Side-chain changes in an antibody Fv against a site-specific integrase

The target was a site-specific integrase from Gammaproteobacteria, possibly a single domain of it: MAKFASAARQATGVIKTLQGDILRSVGTVRNYEQGLTRVAEWMKDNRINHGDLRTLTPAKAITYLEQRGEQVGQKTLDMERQAIQAMMIHVTQTLPAG

The starting Fv, numbered sequentially along each chain, was: VH: EVQLVQSGAEVKKPGSSVKVSCKASGGTFSRLTLSWVRQAPGQGLEWMGGIFLRYGYINYAQKFQGRVTITADESTSTAYMELSSLRSEDTAVYYCARLKLTKGGFYLYFSSWGQGTLVTVSS VL: NFMLTQPHSVSESPGKTVTISCTRSSGSIGNTFIYWYQQRPGSAPTTVIYRDDQRPSGVPDRFSGSIDSSSNSASLTISGLKTEDEADYYCQSEDSSIDAYVFGGGTKLTVL

The two are predicted to dock like this:
């Protein structure tokens, strides 16, 4: 449906909001975009709010990270956590700054 | 396999509070996700809230927001649920339950349950 | 916000098949996964079905789960009924918009 853009497109939209003020390096922008794409894909696959990335809750973010920790190393996990936190603090404002 | 053992039955007066404990064994306590679910006599199951111990994140059901407090003590591997301002309709069996990712790592379900704690609220 | 509605009771003879329904009040039944729990008198619930139709290890294959989009419902089917199947059965889902777990009202199964 037109309401739910692709995982990649949703991640790109979030990253555009973060660029310049929050994210300043090209490498960090790419890494966060890839991480958020994976989150949106995971939401879609698990029937979480129709895969709508901007609706990610703290409980679902934690669940995502718990399952990713079984698949990836700590460095990748930390990067994905940071990408989620940046979105939730600065774009969706579902976490306080801090 | 995680085992959950709860504190014993309690009788309380309206307006008071109750604190039910849930001691976990057979796993790494700090990595558990625990929930509290209650069941009034002759009634169904009702989710109250839960805690992701690894991250210290607590989520309460809207119905109980403001009356329920979930805490944990890692040194004793014990989680607690405290329900305040008790009323007669709070008479129920209170269960702690572990939420575990399904096989394949995609979704939480209530995999292990404590034996239940009867809380009776009577005047 | 939605409710899951189950029949209050069902009964059937040993050896027969019973189906317990779980109807979602708003939004599609396919929007989330459905779980089923068995609770024998005086005992804590145990999982018999997860993710609509999967069985945990140790649950007999005579327990099965299904989804019917046309009636907006899930079903637990128990074939070859045994007297030890006499229990309360609950369906459960999640309201992902508020991270709340939603249980059906429960169904008492009597095996006569």
């Amino acid at each position: 449906m037109a309401k739910f853009a692709s995982a990649a497109r949703q991640a790109t939209g979030v990253i555009k909001t973060l660029q310049g003020d929050i994210l300043r390096s090209v490498g960090t922008v790419r890494n966060y975009e890839q991480g958020l794409t994976r989150v949106a894909e995971w939401m879609k696959d698990n029937r979480i709010n129709h895969g709508d990335l901007r609706t990610l809750t703290p409980a679902k973010a934690i669940t995502y990270l718990e399952q990713r920790g079984e698949q990836v190393g700590q460095k990748t996990l930390d990067m994905e956590r940071q990408a989620i936190q940046a979105m939730m603090i600065h774009v969706t404002q579902t976490l306080p700054a801090g | 396999e995680v085992q959950l053992v709860q504190s014993g039955a309690e009788v309380k007066k309206p307006g008071s509070s109750v604190k039910v404990s849930c001691k976990a064994s057979g796993g790494t306590f700090s990595r558990l996700t625990l929930s509290w679910v209650r069941q009034a006599p002759g009634q169904g199951l009702e989710w109250m809230g839960g805690i992701f111990l690894r991250y210290g994140y607590i989520n309460y059901a809207q119905k109980f927001q403001g009356r329920v407090t979930i805490t944990a003590d890692e040194s004793t591997s014990t989680a607690y649920m405290e329900l305040s301002s008790l009323r007669s309709e709070d008479t129920a069996v209170y269960y702690c339950a572990r939420l575990k990712l399904t096989k394949g790592g995609f979704y939480l379900y209530f995999s292990s349950w404590g034996q239940g704690t009867l809380v009776t609220v009577s005047s | 916000n939605f409710m899951l509605t189950q029949p209050h009771s069902v009964s059937e003879s040993p050896g027969k098949t019973v189906t317990i329904s779980c109807t979602r009040s708003s939004g599609s039944i396919g929007n989330t996964f459905i779980y089923w729990y068995q609770q024998r008198p005086g005992s804590a619930p145990t999982t018999v079905i997860y993710r609509d139709d999967q069985r945990p290890s140790g649950v007999p294959d005579r327990f099965s789960g299904s989804i019917d989009s046309s009636s907006n419902s899930a079903s637990l089917t128990i074939s070859g009924l045994k007297t030890e199947d006499e229990a309360d059965y609950y369906c459960q889902s999640e309201d992902s918009s508020i991270d709340a777990y939603v249980f059906g009202g429960g169904t008492k199964l009597t095996v006569l």

Nothing here was measured at the bench; every structure and every effect on binding was a computed prediction.

1. Carrying light-chain S96N, the binder was predicted to bind better than the starting design. Ser96, in CDR-L3, had rested against target Ile48. Asn96 instead made hydrogen bonds to the backbone of target Arg47 and to target Lys60. An amide reaches farther than a hydroxyl and can both donate and accept hydrogen bonds, so the gain plausibly came from engaging this patch more fully. This variant became the running best.

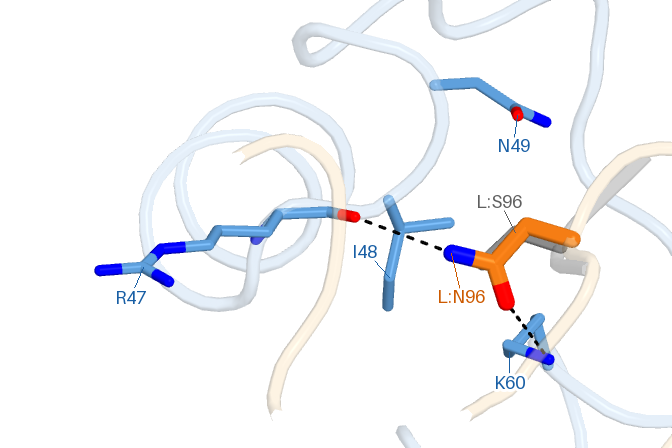
Light-chain S96N is shown with the old side chain in gray, the new one in orange, and target Arg47, Ile48, Asn49 and Lys60 in blue. In every panel, a dashed line is a polar contact in that particular model; only those that persist from model to model count as bonds in the text.

2. The next step was heavy-chain Y57I, and the predicted verdict was a large loss. Tyr57, in CDR-H2, had lain across Pro58, Ala59 and Ile62 on a target helix. With isoleucine, the complex could not be modelled with confidence. A broad ring probably covered this nonpolar surface in a way that a shorter, branched side chain could not.

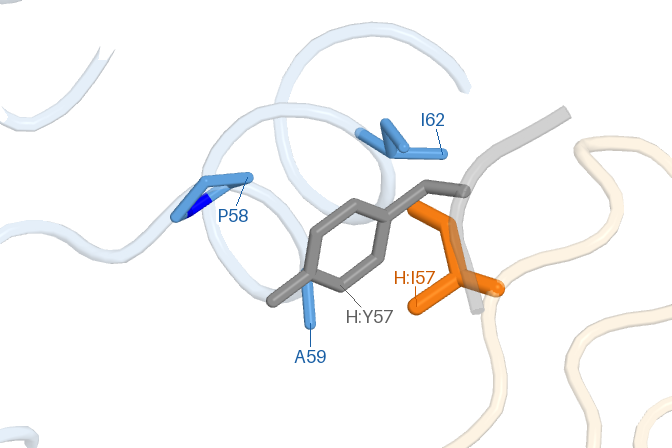
Heavy-chain Y57I is shown with target Pro58, Ala59 and Ile62.

3. In the modelled complex, light-chain D52W was an affinity-reducing change. Asp52, in CDR-L2, had formed a salt bridge with target Arg47. Tryptophan still leaned on that arginine but offered it no opposite charge, and the neighbouring light-chain Arg51 lost its hydrogen bond to target Asn46. Added bulk apparently did not repay those polar losses, so the aspartate stayed.

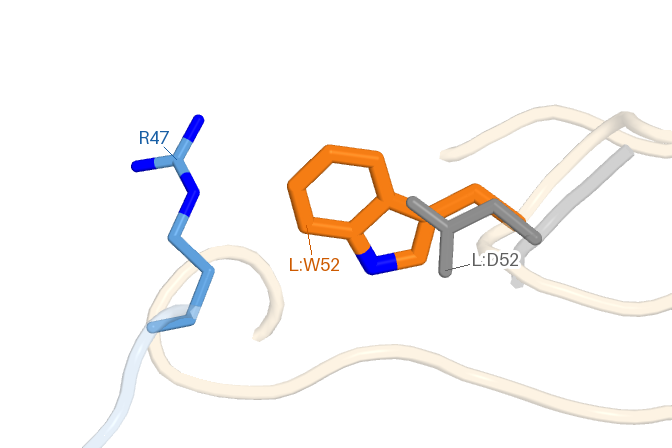
Light-chain D52W is shown beside target Arg47.

4. For light-chain F33E, the computed binding outlook was strongly negative. Phe33, in CDR-L1, had sat against target Asn46 and Arg47, while the glutamate variant gave no reliable binding arrangement. An acid near an arginine may look attractive, but this position seemed to need the ring's flat packing surface more than a complementary charge.

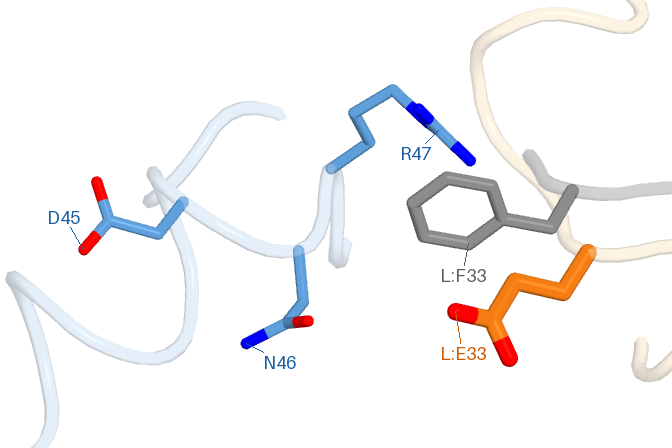
Light-chain F33E is shown with target Asp45, Asn46 and Arg47.

5. With light-chain N96M, predicted affinity was neither clearly raised nor lowered relative to the running best. The hydrogen bonds to target Arg47 and Lys60 gave way to packing against target Ile48 and Lys60. A long, flexible side chain could apparently make up in nonpolar contact what it gave away in hydrogen bonding. Asn96 was kept.

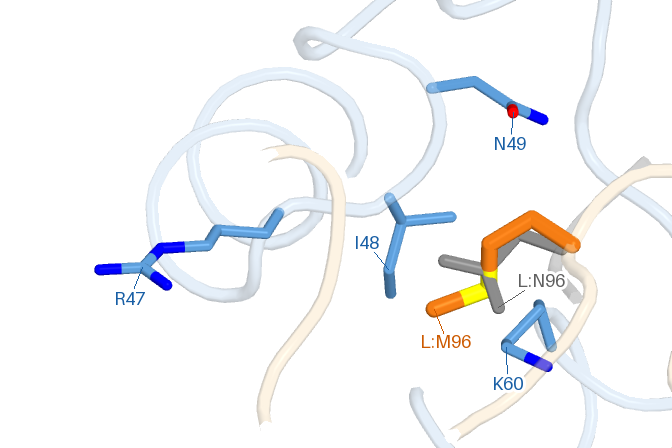
Light-chain N96M is shown with target Arg47, Ile48, Asn49 and Lys60.

6. Carrying light-chain N96L, the binder was expected to bind less well than the running best. Leucine gave up the asparagine's hydrogen bonds and only grazed target Arg47, Ile48, Asn49 and Lys60. Set beside methionine, this suggested that being hydrophobic was not enough here. The side chain also had to settle against the surface, which branched leucine may have been less able to do.

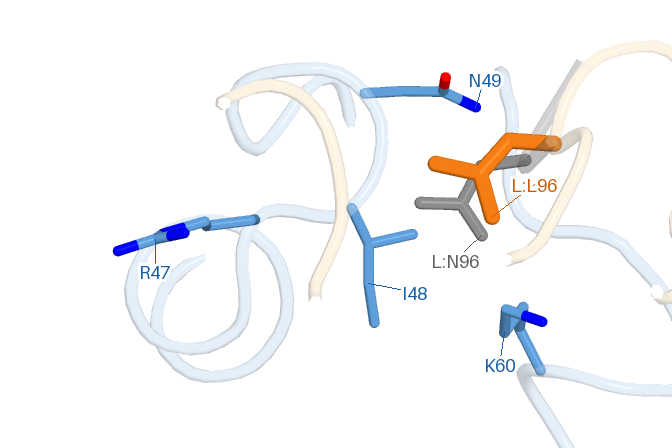
Light-chain N96L is shown with target Arg47, Ile48, Asn49 and Lys60.

7. Light-chain D99M came next, and the computed verdict was a large loss. Asp99, in CDR-L3, had hydrogen-bonded to target Thr57, nestled against that residue and target Ala59, and formed a salt bridge with target Lys60. The methionine variant could not be placed confidently on the target. The likely cause was removal of a carboxylate that served two polar partners at once.

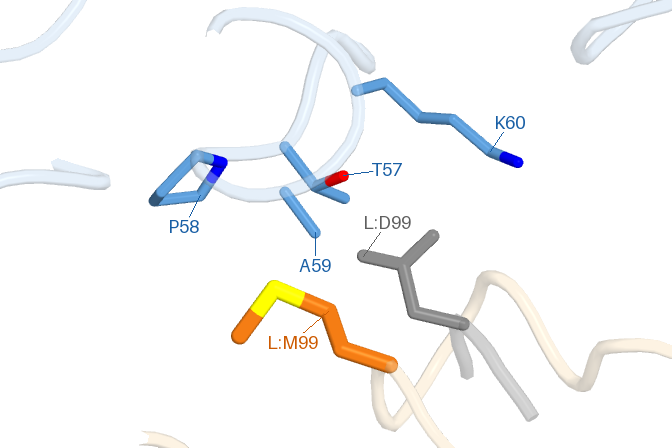
Light-chain D99M is shown with target Thr57, Pro58, Ala59 and Lys60.

8. For the predicted complex, light-chain F33H was an affinity-reducing change. Histidine traded the phenylalanine's packing on target Asn46 and Arg47 for a hydrogen bond to that arginine, which also gained one from the backbone of light-chain Gly30. However, light-chain Arg51 lost its bond to target Asn46, and light-chain Asn96 lost its bond to the target Arg47 backbone. The smaller, more polar ring seemed to rearrange the local network at a net cost.

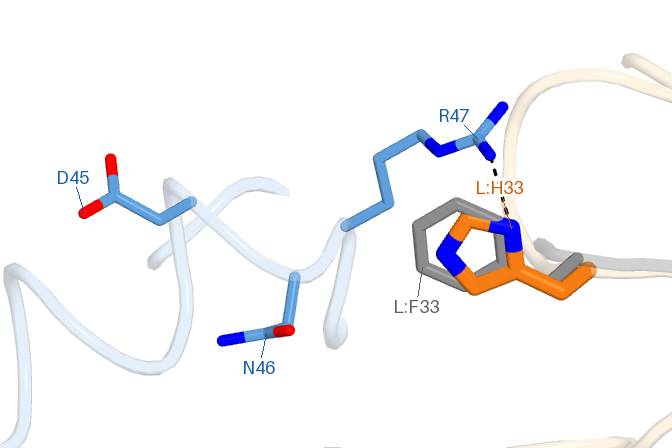
Light-chain F33H is shown with target Asp45, Asn46 and Arg47.

9. For heavy-chain L101R, the predicted binding outlook was negative. Leu101, in CDR-H3, had rested on target Gln67. Arginine lay along target Glu66 and Gln67 and reached target Glu70 with a salt bridge, while the bond between light-chain Arg51 and target Asn46 disappeared. That loss, or the cost of stripping water from charged groups, may have outweighed the new pairing.

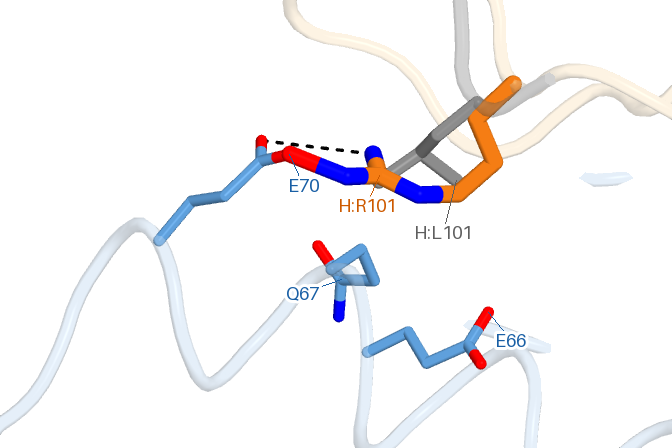
Heavy-chain L101R is shown with target Glu66, Gln67 and Glu70.

10. With light-chain F33R, modelled affinity was lowered relative to the running best. The new arginine still lay against target Arg47, but it brought two positive charges together and no longer covered target Asn46. As with histidine, the bonds from light-chain Arg51 to target Asn46 and from light-chain Asn96 to the target Arg47 backbone were lost. Acidic, polar and basic replacements had all fared worse, pointing to a preference for the nonpolar ring.

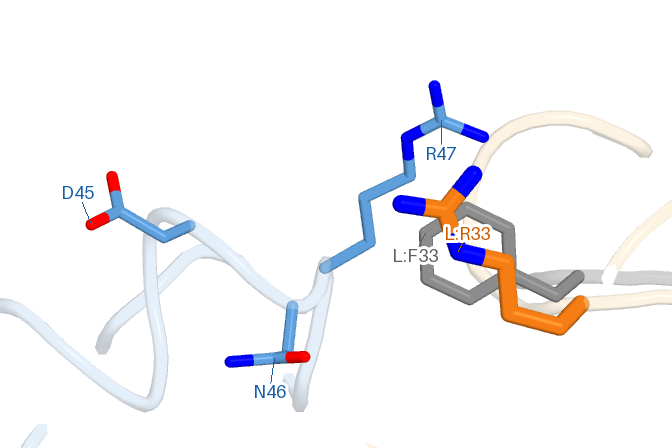
Light-chain F33R is shown with target Asp45, Asn46 and Arg47.

11. Carrying light-chain D99Q, the binder was severely impaired in predicted binding. Aspartate had tied together target Thr57, Ala59 and Lys60, whereas glutamine yielded no trustworthy model of the complex. Glutamine can form hydrogen bonds, but it is neutral and longer. Together with the methionine result, this suggested that the aspartate's charge, its short reach, or both mattered.

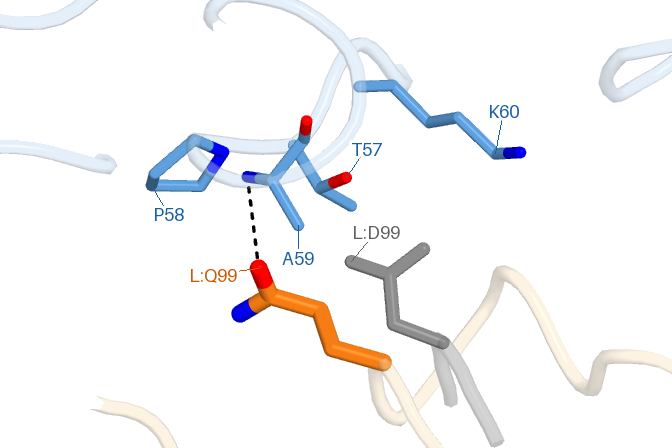
Light-chain D99Q is shown with target Thr57, Pro58, Ala59 and Lys60.

12. The following step was heavy-chain G105I, and the predicted verdict was neutral. Gly105, in CDR-H3, had only brushed target Gln67, and isoleucine only brushed target Asn46. The added hydrophobic bulk apparently found little to cover, so glycine remained.

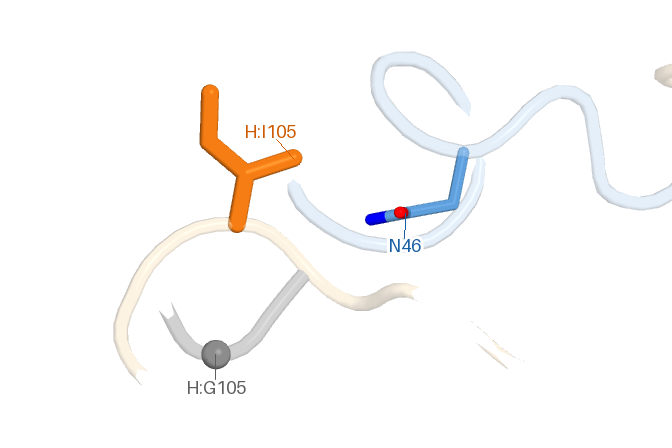
Heavy-chain G105I is shown near target Asn46, with the old binder laid onto the new pose.

13. In the modelled complex, heavy-chain Y107T was an affinity-enhancing change. In the running best, Tyr107 of CDR-H3 had made only glancing contact with target Asn46. Threonine sat firmly against that residue, and the backbone of heavy-chain Phe106 gained a hydrogen bond to target Trp42. The smaller side chain may have let the loop fit this helix more comfortably. The change joined light-chain S96N in the running best.

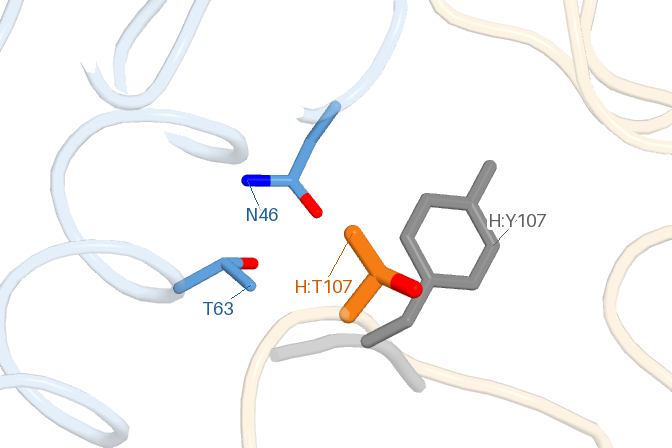
Heavy-chain Y107T is shown with target Asn46 and Thr63.

14. For heavy-chain Y55L, the computed binding outlook was strongly negative. Both tyrosine and leucine at this CDR-H2 position pressed against target Ile62, and heavy-chain Leu101 even gained contact with target Glu66. The contacts did not explain so large a drop. Tyr55 was retained.

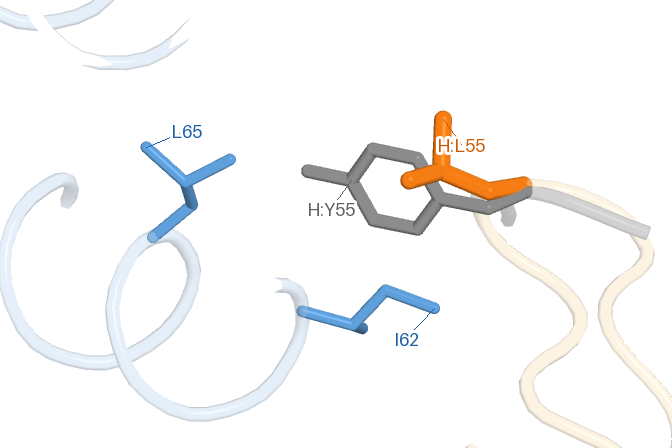
Heavy-chain Y55L is shown with target Ile62 and Leu65.

15. With light-chain S97D, predicted affinity stayed about level with the running best. Serine and aspartate alike scarcely reached target Asn49 from this CDR-L3 position. The new charge presumably sat too far out to find a partner, and the change was not carried forward.

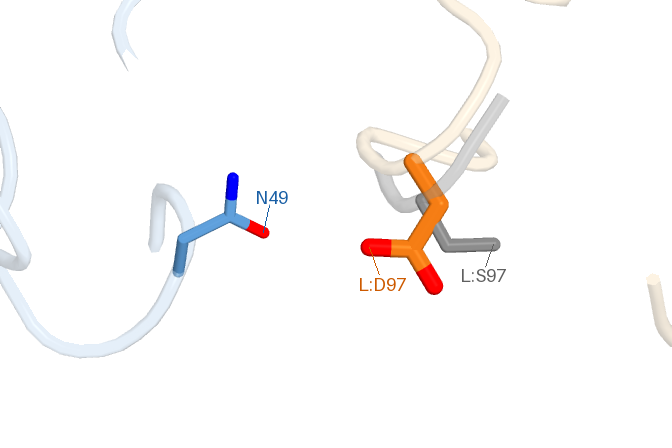
Light-chain S97D is shown beside target Asn49.

16. Carrying heavy-chain F106G, the binder was improved in predicted binding. Phe106, in CDR-H3, had bonded to target Trp42 through its backbone. Glycine lost that bond and only skimmed target Trp42, Asn46 and Thr63, while heavy-chain Leu101 gained packing against target Glu66. These contacts did not readily explain the gain, though removing a bulky ring may have eased crowding or strain in the loop. This variant became the running best.

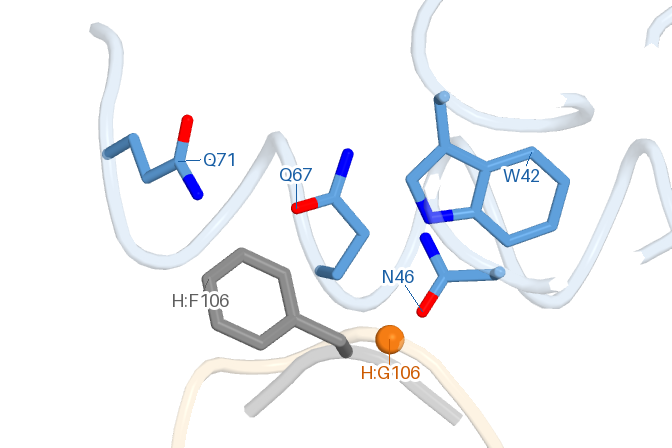
Heavy-chain F106G is shown with target Trp42, Asn46, Gln67 and Gln71.

17. Heavy-chain L101F was tried next, and the computed verdict was neutral. Leucine had lain against target Glu66 and Gln67, and phenylalanine extended that contact to target Thr63. Target Glu66 also gained a hydrogen bond from heavy-chain Thr33 and packing from heavy-chain Tyr55. The ring seemed to be tolerated, but its extra contacts brought no clear advantage, so Leu101 stayed.

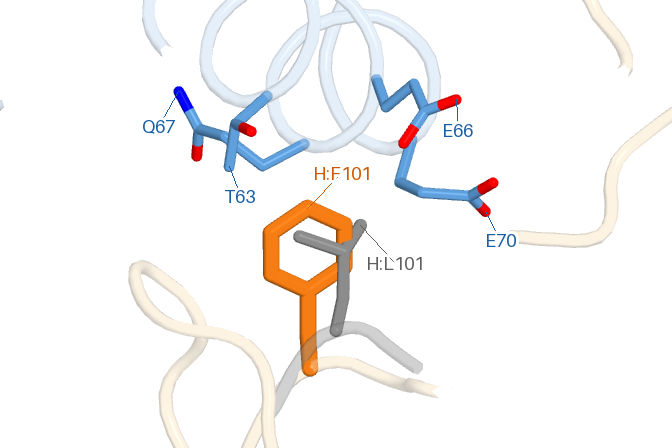
Heavy-chain L101F is shown with target Thr63, Glu66, Gln67 and Glu70.

18. For the predicted complex, heavy-chain F52M was an affinity-neutral change. Phe52, in CDR-H2, had covered target Ala59 and Ile62, and methionine covered the same pair. This position appeared to need nonpolar bulk without requiring a ring. The running best kept Phe52.

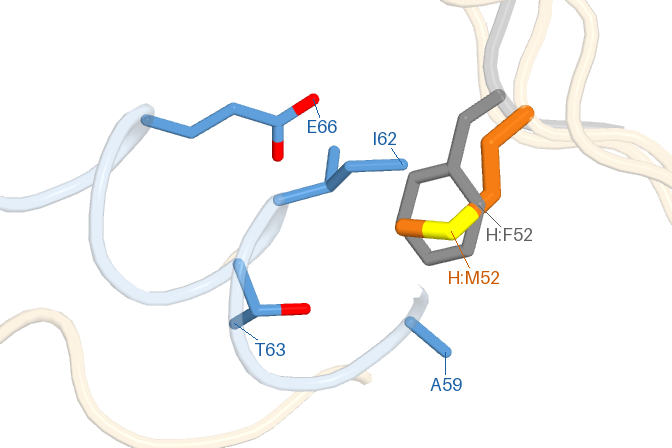
Heavy-chain F52M is shown with target Ala59, Ile62, Thr63 and Glu66.

The best design overall combined light-chain S96N with heavy-chain Y107T and F106G. It ranked far above the start in predicted binding, and its interface was modelled with moderate confidence.

Its sequence was: VH: EVQLVQSGAEVKKPGSSVKVSCKASGGTFSRLTLSWVRQAPGQGLEWMGGIFLRYGYINYAQKFQGRVTITADESTSTAYMELSSLRSEDTAVYYCARLKLTKGGGTLYFSSWGQGTLVTVSS VL: NFMLTQPHSVSESPGKTVTISCTRSSGSIGNTFIYWYQQRPGSAPTTVIYRDDQRPSGVPDRFSGSIDSSSNSASLTISGLKTEDEADYYCQSEDNSIDAYVFGGGTKLTVL

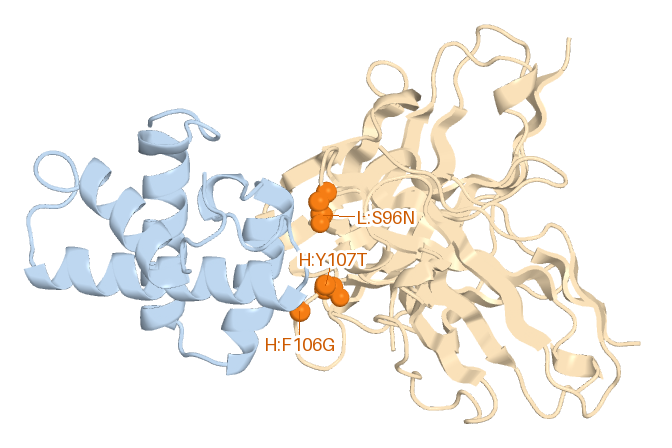
The whole final complex is shown with the target in pale blue, the binder in pale orange, and the side chains that differ from the start as orange spheres.

So what did this target want from a binder? On the light chain, the predictions favored a nonpolar ring at position 33 against target Asn46 and Arg47, with light-chain Arg51 bonding to that asparagine. They also favored two short acids, light-chain Asp52 facing target Arg47 and light-chain Asp99 facing target Thr57 and Lys60. Light-chain position 96 did best when it engaged the patch around target Lys60, through either asparagine's hydrogen bonds or methionine's packing.

On the heavy chain, the predictions favored tyrosines at 55 and 57, and phenylalanine or methionine at 52, over the target's Pro58, Ala59 and Ile62. In CDR-H3 they favored leucine or phenylalanine at 101 and small residues at 106 and 107, while the changes tried at heavy-chain 105 and light-chain 97 mattered little. They weighed against neutralizing either aspartate, making the CDR-H2 tyrosines aliphatic, putting leucine at light-chain 96, or placing polar or charged groups at light-chain 33. They also disfavored arginine at heavy-chain 101, even though it offered a new salt bridge.